The target is PCu(A)C, a copper chaperone from the Bacteroidota/Chlorobiota group, and the sequence used may be just one domain of it.

Target sequence: MLRKLFDTIARRNLSLGGVAALLLAACGTPQNHQTEEANGGITITQMWGTPGLAGRVSAAYGTIANHGTEPDSLITITSTAAPSIEVHQMVEQEGMMRMRGMKWPVVIAPGDSLALAPGGTHLMLMDLPQSLKVGDSITLRLRFARAGERGVRLAIGDRYLH

Starting nanobody: QVQLQESGGGLVQAGGSLRLSCAASGSTLKDLDVDWDRQAPGKQRELVATIDTEGKPSYADSVKGRFTISRDNAKNTVYLQMNSLKPEDTAVYYCNAHPDYYYFAGLRYWGQGTQVTVSS

Structure prediction before any mutation:
């Protein structure tokens, strides 16, 4: 729908001669939008995780944004670094903070984002088979119903600095 | 709101022992997990030991068998007993406390740190 609107504008502007090539300089910005469209409107940014000892857990943070016009659903998250990864939400009940698992799939409405932040919704990497140390890096694979699978790097950062 | 104060650091010869204390005020530690981290000059901060609210410990491989973390909720204090110390254990040691289901830096309560120096 929007693509036909842009095609109409481009055809009319091309009739203006050689200066239309400078109007094609607006093409110099499509790389950022092209990346978002190629990813199905899903962007995953600022991913990092906490250190954790073997047999324990680690947390992961970042932002998953849906820039598309349709809802998308995060179906699963997997990694070789942990046998189970859950999305947990923090809620307040009677002055006590509680962690509640979110049910799969996790829906992200169009134009909305899933903020994974300290003190809020976050990922839990459960039952670590090996310790994760500051400076380590692991790969998460996020599968979306519409956007498909995305591999992202999760850098293990210093909890004090974040 | 919890405030943490480490103590018990100092200079010790290799093979020696120190006991670090992490004393809390302003609130109780009984419902919090407590970690010990350390940072040597020019190195990344290292998670060394954890103790959960039930008293279950976990350790980094670099200290297993030499360090013991424990808690005394009646004294609102967590300890790190460090035996068979090596020059590589030289660092500032920090305790930090957090709720069991909070694995996030912004809700951790950090102490100021205590220096441990192990001479060869």
């Amino acid at each position: 729908m929007l693509r036909k609107l842009f095609d109409t504008i481009a055809r009319r502007n091309l009739s203006l001669g050689g200066v239309a090539a400078l109007l094609l300089a607006a093409c110099g910005t499509p790389q950022n939008h092209q990346t978002e469209e190629a990813n199905g409107g899903i962007t995953i940014t600022q991913m990092w995780g906490t250190p954790g000892l073997a047999g324990r857990v680690s947390a992961a943070y970042g932002t998953i944004a849906n820039h598309g016009t349709e809802p998308d659903s995060l179906i699963t998250i997997t990694s070789t670094a942990a046998p189970s990864i859950e999305v947990h939400q923090m809620v307040e009940q009677e002055g006590m903070m509680r962690m509640r698992g979110m049910k799969w799939p996790v829906v992200i409405a169009p134009g909305d984002s899933l903020a994974l932040a300290p003190g809020g919704t976050h990922l839990m990497l459960m039952d670590l088979p090996q310790s994760l140390k500051v400076g380590d890096s692991i790969t998460l694979r996020l599968r979306f119903a519409r956007a498909g699978e995305r591999g992202v790097r999760l850098a293990i950062g210093d909890r004090y600095l974040h | 709101q919890v405030q943490l104060q480490e103590s018990g650091g100092g200079l010790v010869q290799a093979g020696g022992s120190l006991r670090l204390s992490c004393a809390a005020s302003g609130s109780t530690l009984k419902d919090l997990d407590v970690d010990w981290d350390r940072q040597a000059p020019g190195k990344q901060r290292e998670l060394v030991a954890t103790i959960d609210t039930e008293g279950k410990p976990s350790y980094a491989d670099s200290v297993k068998g030499r360090f013991t973390i424990s808690r005394d909720n009646a004294k609102n204090t967590v300890y790190l007993q460090m035996n068979s110390l090596k020059p590589e254990d030289t660092a500032v040691y920090y305790c930090n406390a957090h709720p069991d289901y909070y694995y996030f830096a912004g809700l951790r309560y950090w102490g100021q740190g205590t220096q441990v120096t192990v001479s060869s």

The site combines strand residues such as Arg56, Tyr61 and Met90 with loops bearing Leu53 and Arg159. Numbering runs sequentially along each chain, not by an antibody scheme. All structures are predictions, and every statement about binding is inferred from them without measurement. Each design is compared with the parent, the best design up to that point, and all substitutions are in the nanobody.

The first design combines Asp35His and Ser58Ala. Asp35 in CDR1 forms a salt bridge with target Arg159, while Ser58 in CDR2 touches target Leu53 and hydrogen-bonds to target Arg56. Predicted affinity decreases. His35 finds no steady partner, Ala58 keeps its contacts but not the hydrogen bond, and binder Asp37 also loses its bridge to Arg159. Lost charge pairing is a plausible cause, though either substitution could contribute.

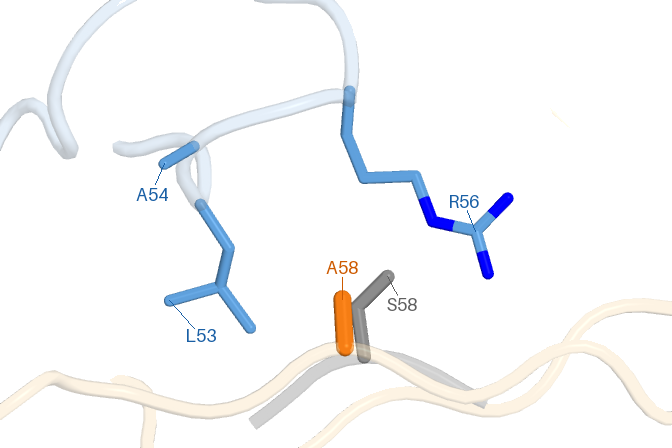
Ser58Ala beside target Leu53, Ala54 and Arg56, with the old side chain gray, the new one orange and the target blue. Here and below, any dashes link polar atoms that lie close in one sampled model; a bond that most other predictions lack is treated as absent in the text.

Asp52Tyr replaces a CDR2 residue salt-bridged to target Arg56, and Leu107Val alters a CDR3 residue with no steady target contact. The calculation strongly disfavors the pair. Tyr52 rests against Arg56 but cannot balance its charge, which may explain the drop. Val107 still makes no lasting contact.

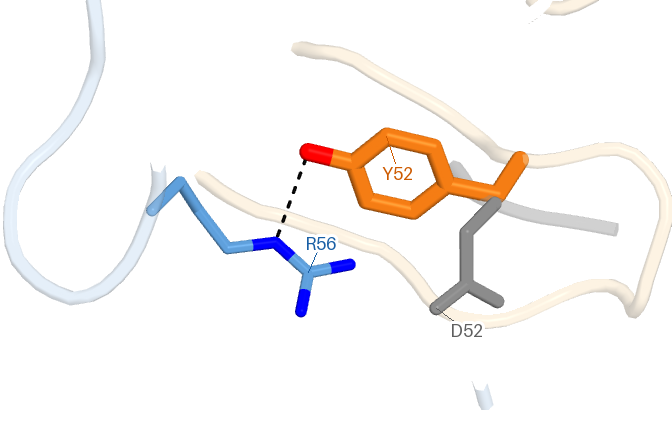
Asp52Tyr with target Arg56.

Asp35Glu lengthens the acid that pairs with target Arg159. By the model, this design is less likely to bind. The bridge survives, but framework Arg45 loses its own bridge to target Asp158, and framework Leu47 leaves target Pro51. Reach seems to matter as well as charge, with the extra methylene perhaps displacing the framework.

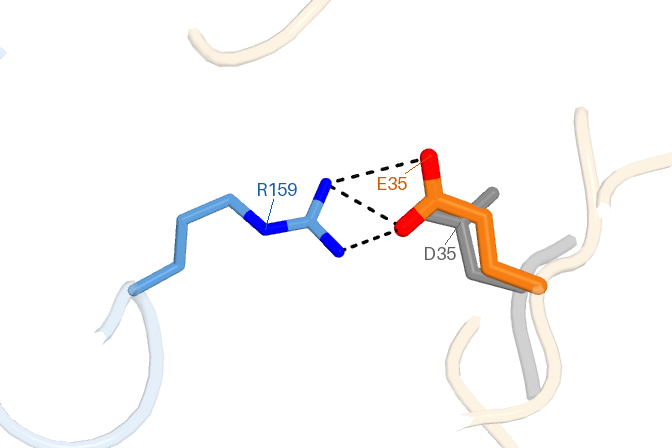
Asp35Glu with target Arg159.

Tyr59Pro in CDR2 comes with Gly106Asn in CDR3, where the old residues only graze target Leu53 and Pro118, respectively. Predicted affinity decreases sharply. The model cannot place the nanobody reliably, so contacts offer no explanation. Adding proline or removing glycine could each restrict the backbone.

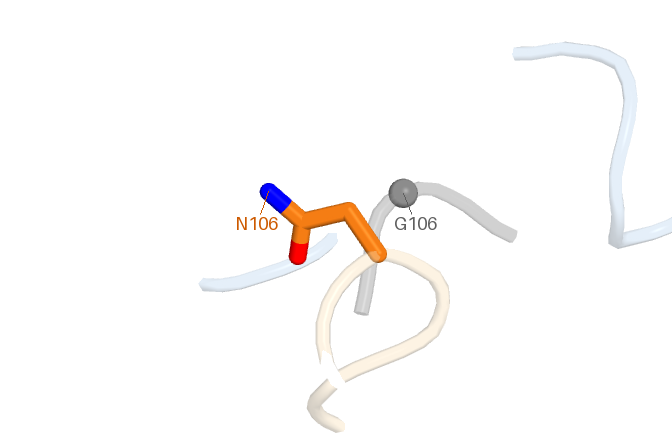
Gly106Asn, with no target residue close enough to draw.

The next design has Ser58Phe and Ala105Pro. Ser58 touches target Leu53 and hydrogen-bonds to target Arg56, while Ala105 in CDR3 brushes target Pro118. The calculation favors this design, and it becomes the parent. Phe58 lies against target Leu53, Gly55 and Arg56, and Pro105 meets target His162. Binder Asp33 takes over the Arg56 salt bridge from Asp52. Broader aromatic packing and a stiffer CDR3 may both help, but their shares cannot be separated.

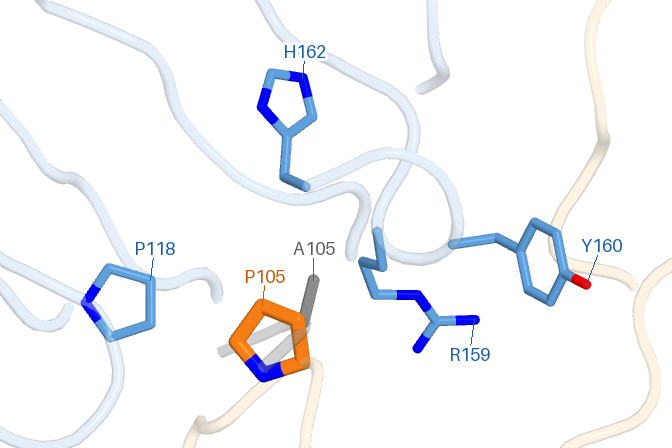
Ala105Pro with target Pro118, Arg159, Tyr160 and His162.

Phe58Trp enlarges the ring against target Leu53, Gly55 and Arg56, while Tyr103Phe removes the hydroxyl from a CDR3 residue touching target Val57 and Met124. The model finds this design far less likely to bind and gives it no dependable placement. Tryptophan may be too bulky, or the hydroxyl may be needed.

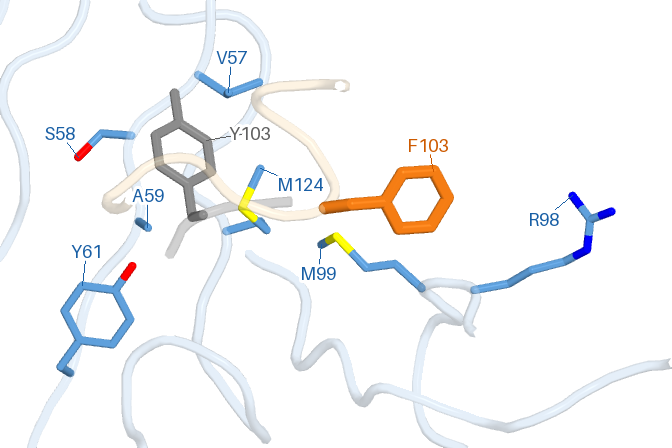
Tyr103Phe, laid onto the parent's pose, among target residues including Val57, Tyr61 and Met124.

Arg108Gln neutralizes a CDR3 residue that lies against target Arg159 despite their like charges. Predicted affinity decreases greatly. Gln108 has no steady contact, the nanobody shifts, and binder Arg45 separates from target Asp158. Arginines can stack, so this contact may be worth more than its charges suggest.

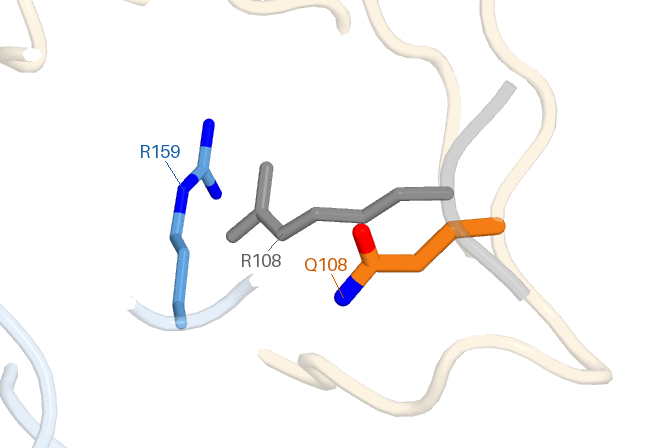
Arg108Gln with target Arg159.

Phe104Asp and Arg108Ala both alter CDR3, where Phe104 now touches target Met90, Pro118 and Gly119, and Arg108 adjoins target Arg159. Predicted affinity is essentially unchanged, and the parent stays. Asp104 hydrogen-bonds to the Gly119 backbone, Ala108 loses contact, and framework Trp110 reaches Arg159. A gain at 104 may offset a loss at 108.

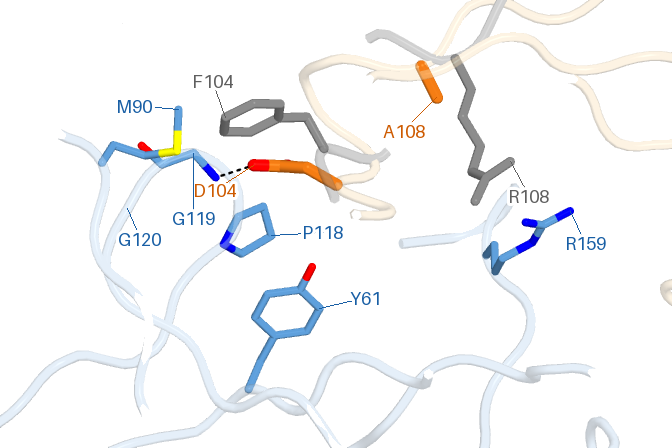
Phe104Asp and Arg108Ala with target residues including Met90, Pro118, Gly119 and Arg159.

Another design pairs Phe104Asp with His98Ala, also in CDR3. Phe104 contacts target Met90, Pro118 and Gly119, while His98 only skims target Arg56. Predicted affinity increases, and both substitutions are carried forward. Asp104 touches Pro118 and again bonds to the Gly119 backbone, Ala98 makes no steady contact, and binder Trp110 again reaches target Arg159. An acid probably suits this exposed backbone, although removing His98 may also help.

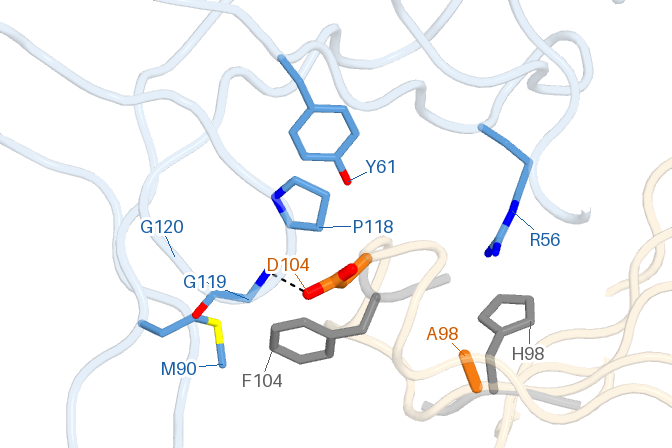
Phe104Asp and His98Ala with target residues including Arg56, Tyr61, Pro118 and Gly119.

Asp35Gly removes the side chain that bridges to target Arg159. This design is heavily disfavored by the calculation. Gly35 holds no contact, the nanobody moves, and binder Arg45 loses target Asp158. Together with the histidine and glutamate results, this suggests that a short acid here helps set the binding orientation.

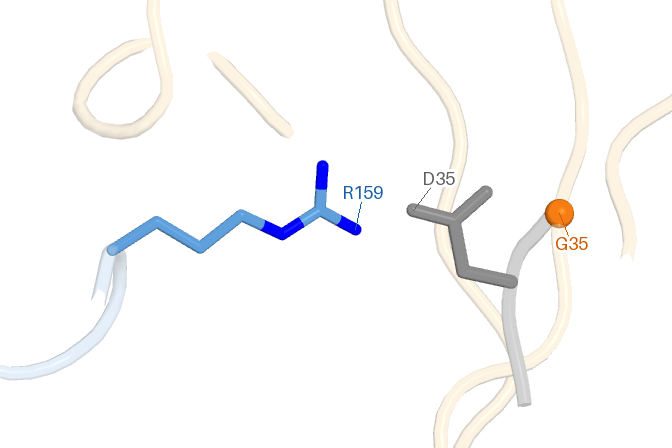
Asp35Gly with target Arg159.

Pro99Arg changes a CDR3 position with no steady target contact. By the model, the design is more likely to bind, and it becomes the parent. Arg99 has no steady partner either, but binder Tyr102 gains target Met97, Pro105 gains target Ser58, and binder Thr50 gains target Arg56, while some other CDR3 contacts lapse. The benefit looks indirect, perhaps because the loop settles differently without proline.

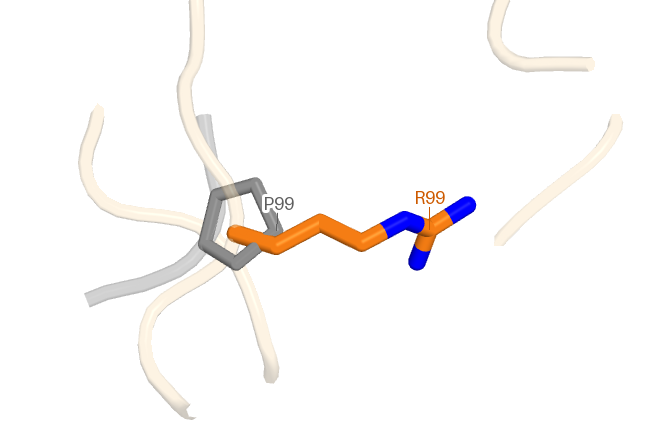
Pro99Arg, with no target residue near enough to show.

Tyr59Arg and Asn96Arg add positive charge at positions in marginal contact with target Leu53 and Arg159, respectively. A large decrease in predicted affinity follows. Arg59 remains peripheral, and Arg96 hydrogen-bonds to target Tyr160. However, binder Asp35 and Asp37 lose their bridges to Arg159, and binder Arg45 loses its bridge to target Asp158. Arg96 may repel Arg159 or compete for the binder's acids.

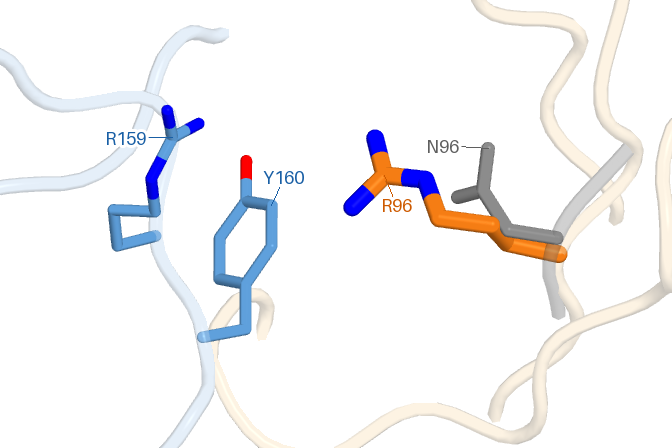
Asn96Arg with target Arg159 and Tyr160.

Thr28Ser alters a CDR1 residue without steady target contact, and Arg108Pro replaces the arginine against target Arg159. The calculation disfavors the combination. Neither new residue engages the target, and binder Pro105 leaves target Ser58. Losing the arginine contact or constraining CDR3 could be responsible, though Ser28 cannot be excluded.

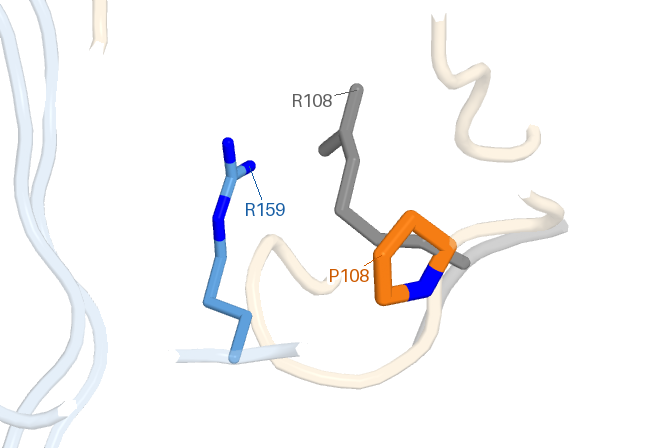
Arg108Pro with target Arg159.

Phe58Ala trims the ring against target Leu53, Gly55 and Arg56. With it, Asp104Phe replaces an acid that now touches target His122 and hydrogen-bonds to target Tyr61 and the Gly119 backbone. The model rates binding less likely. Ala58 loses Gly55, Phe104 rests on target Pro118 without those bonds, and binder Asp33 loses its bridge to Arg56. Reduced packing and lost polar contacts may both count.

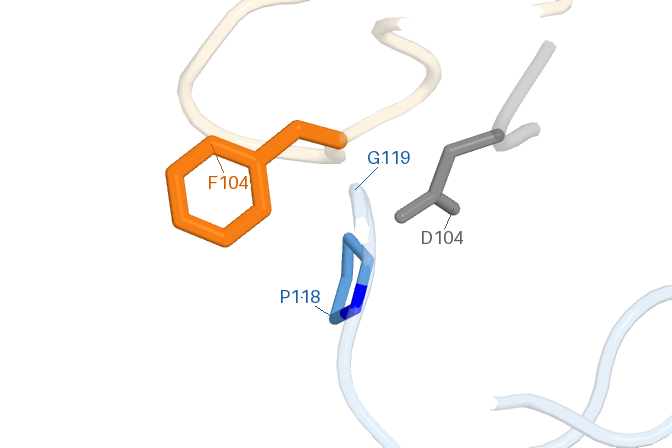
Asp104Phe with target Pro118 and Gly119, with the parent laid onto the new pose.

Tyr102Arg replaces a CDR3 ring lying across target Met90, Met97, Arg98 and Met99. The calculation shows no clear preference, so the parent stays. Arg102 retains only Met90, and the contacts do not explain why this costs so little.

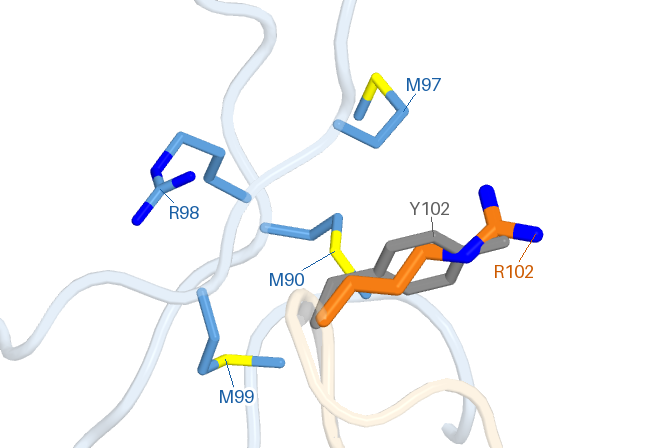
Tyr102Arg with target Met90, Met97, Arg98 and Met99.

The best design overall carries Ser58Phe, His98Ala, Pro99Arg, Phe104Asp and Ala105Pro. The calculation strongly favors it over the starting nanobody and models its interface with confidence.

Final nanobody: QVQLQESGGGLVQAGGSLRLSCAASGSTLKDLDVDWDRQAPGKQRELVATIDTEGKPFYADSVKGRFTISRDNAKNTVYLQMNSLKPEDTAVYYCNAARDYYYDPGLRYWGQGTQVTVSS

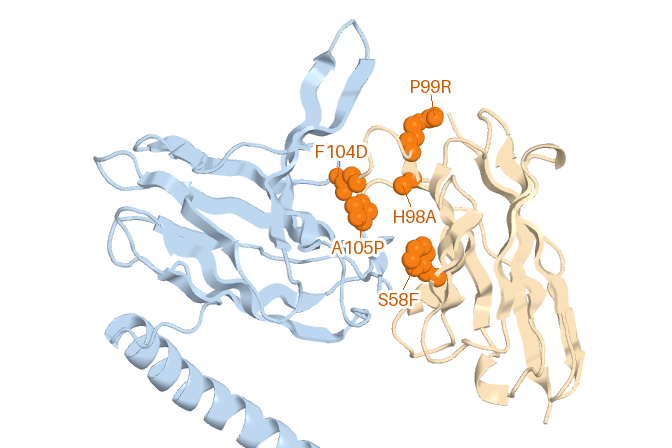
The whole final complex, with the target pale blue, the binder pale orange and side chains that differ from the start as orange spheres.

Against this target, the predictions favor acids facing its arginines: binder Asp35 and Asp37 at Arg159, and Asp33 at Arg56. Position 35 has the clearest evidence, since even glutamate is disfavored. Framework Arg45 pairs with target Asp158, a bridge lost in several disfavored designs, and Arg108 appears worth keeping beside target Arg159 despite its charge.

With less certainty, because they were changed in pairs, the predictions favor phenylalanine at binder position 58 over target Leu53 and Gly55, tyrosine at 103 against target Arg56 and Val57, aspartate at 104 for target Tyr61 and Gly119, and proline at 105 near target Ala59 and Met124. Arginine is preferred to proline at 99, while 102 accepts tyrosine or arginine. Changes to avoid, by the model, include removing acids that face the target's arginines and the combinations Tyr59Arg with Asn96Arg, Tyr59Pro with Gly106Asn, and Phe58Trp with Tyr103Phe.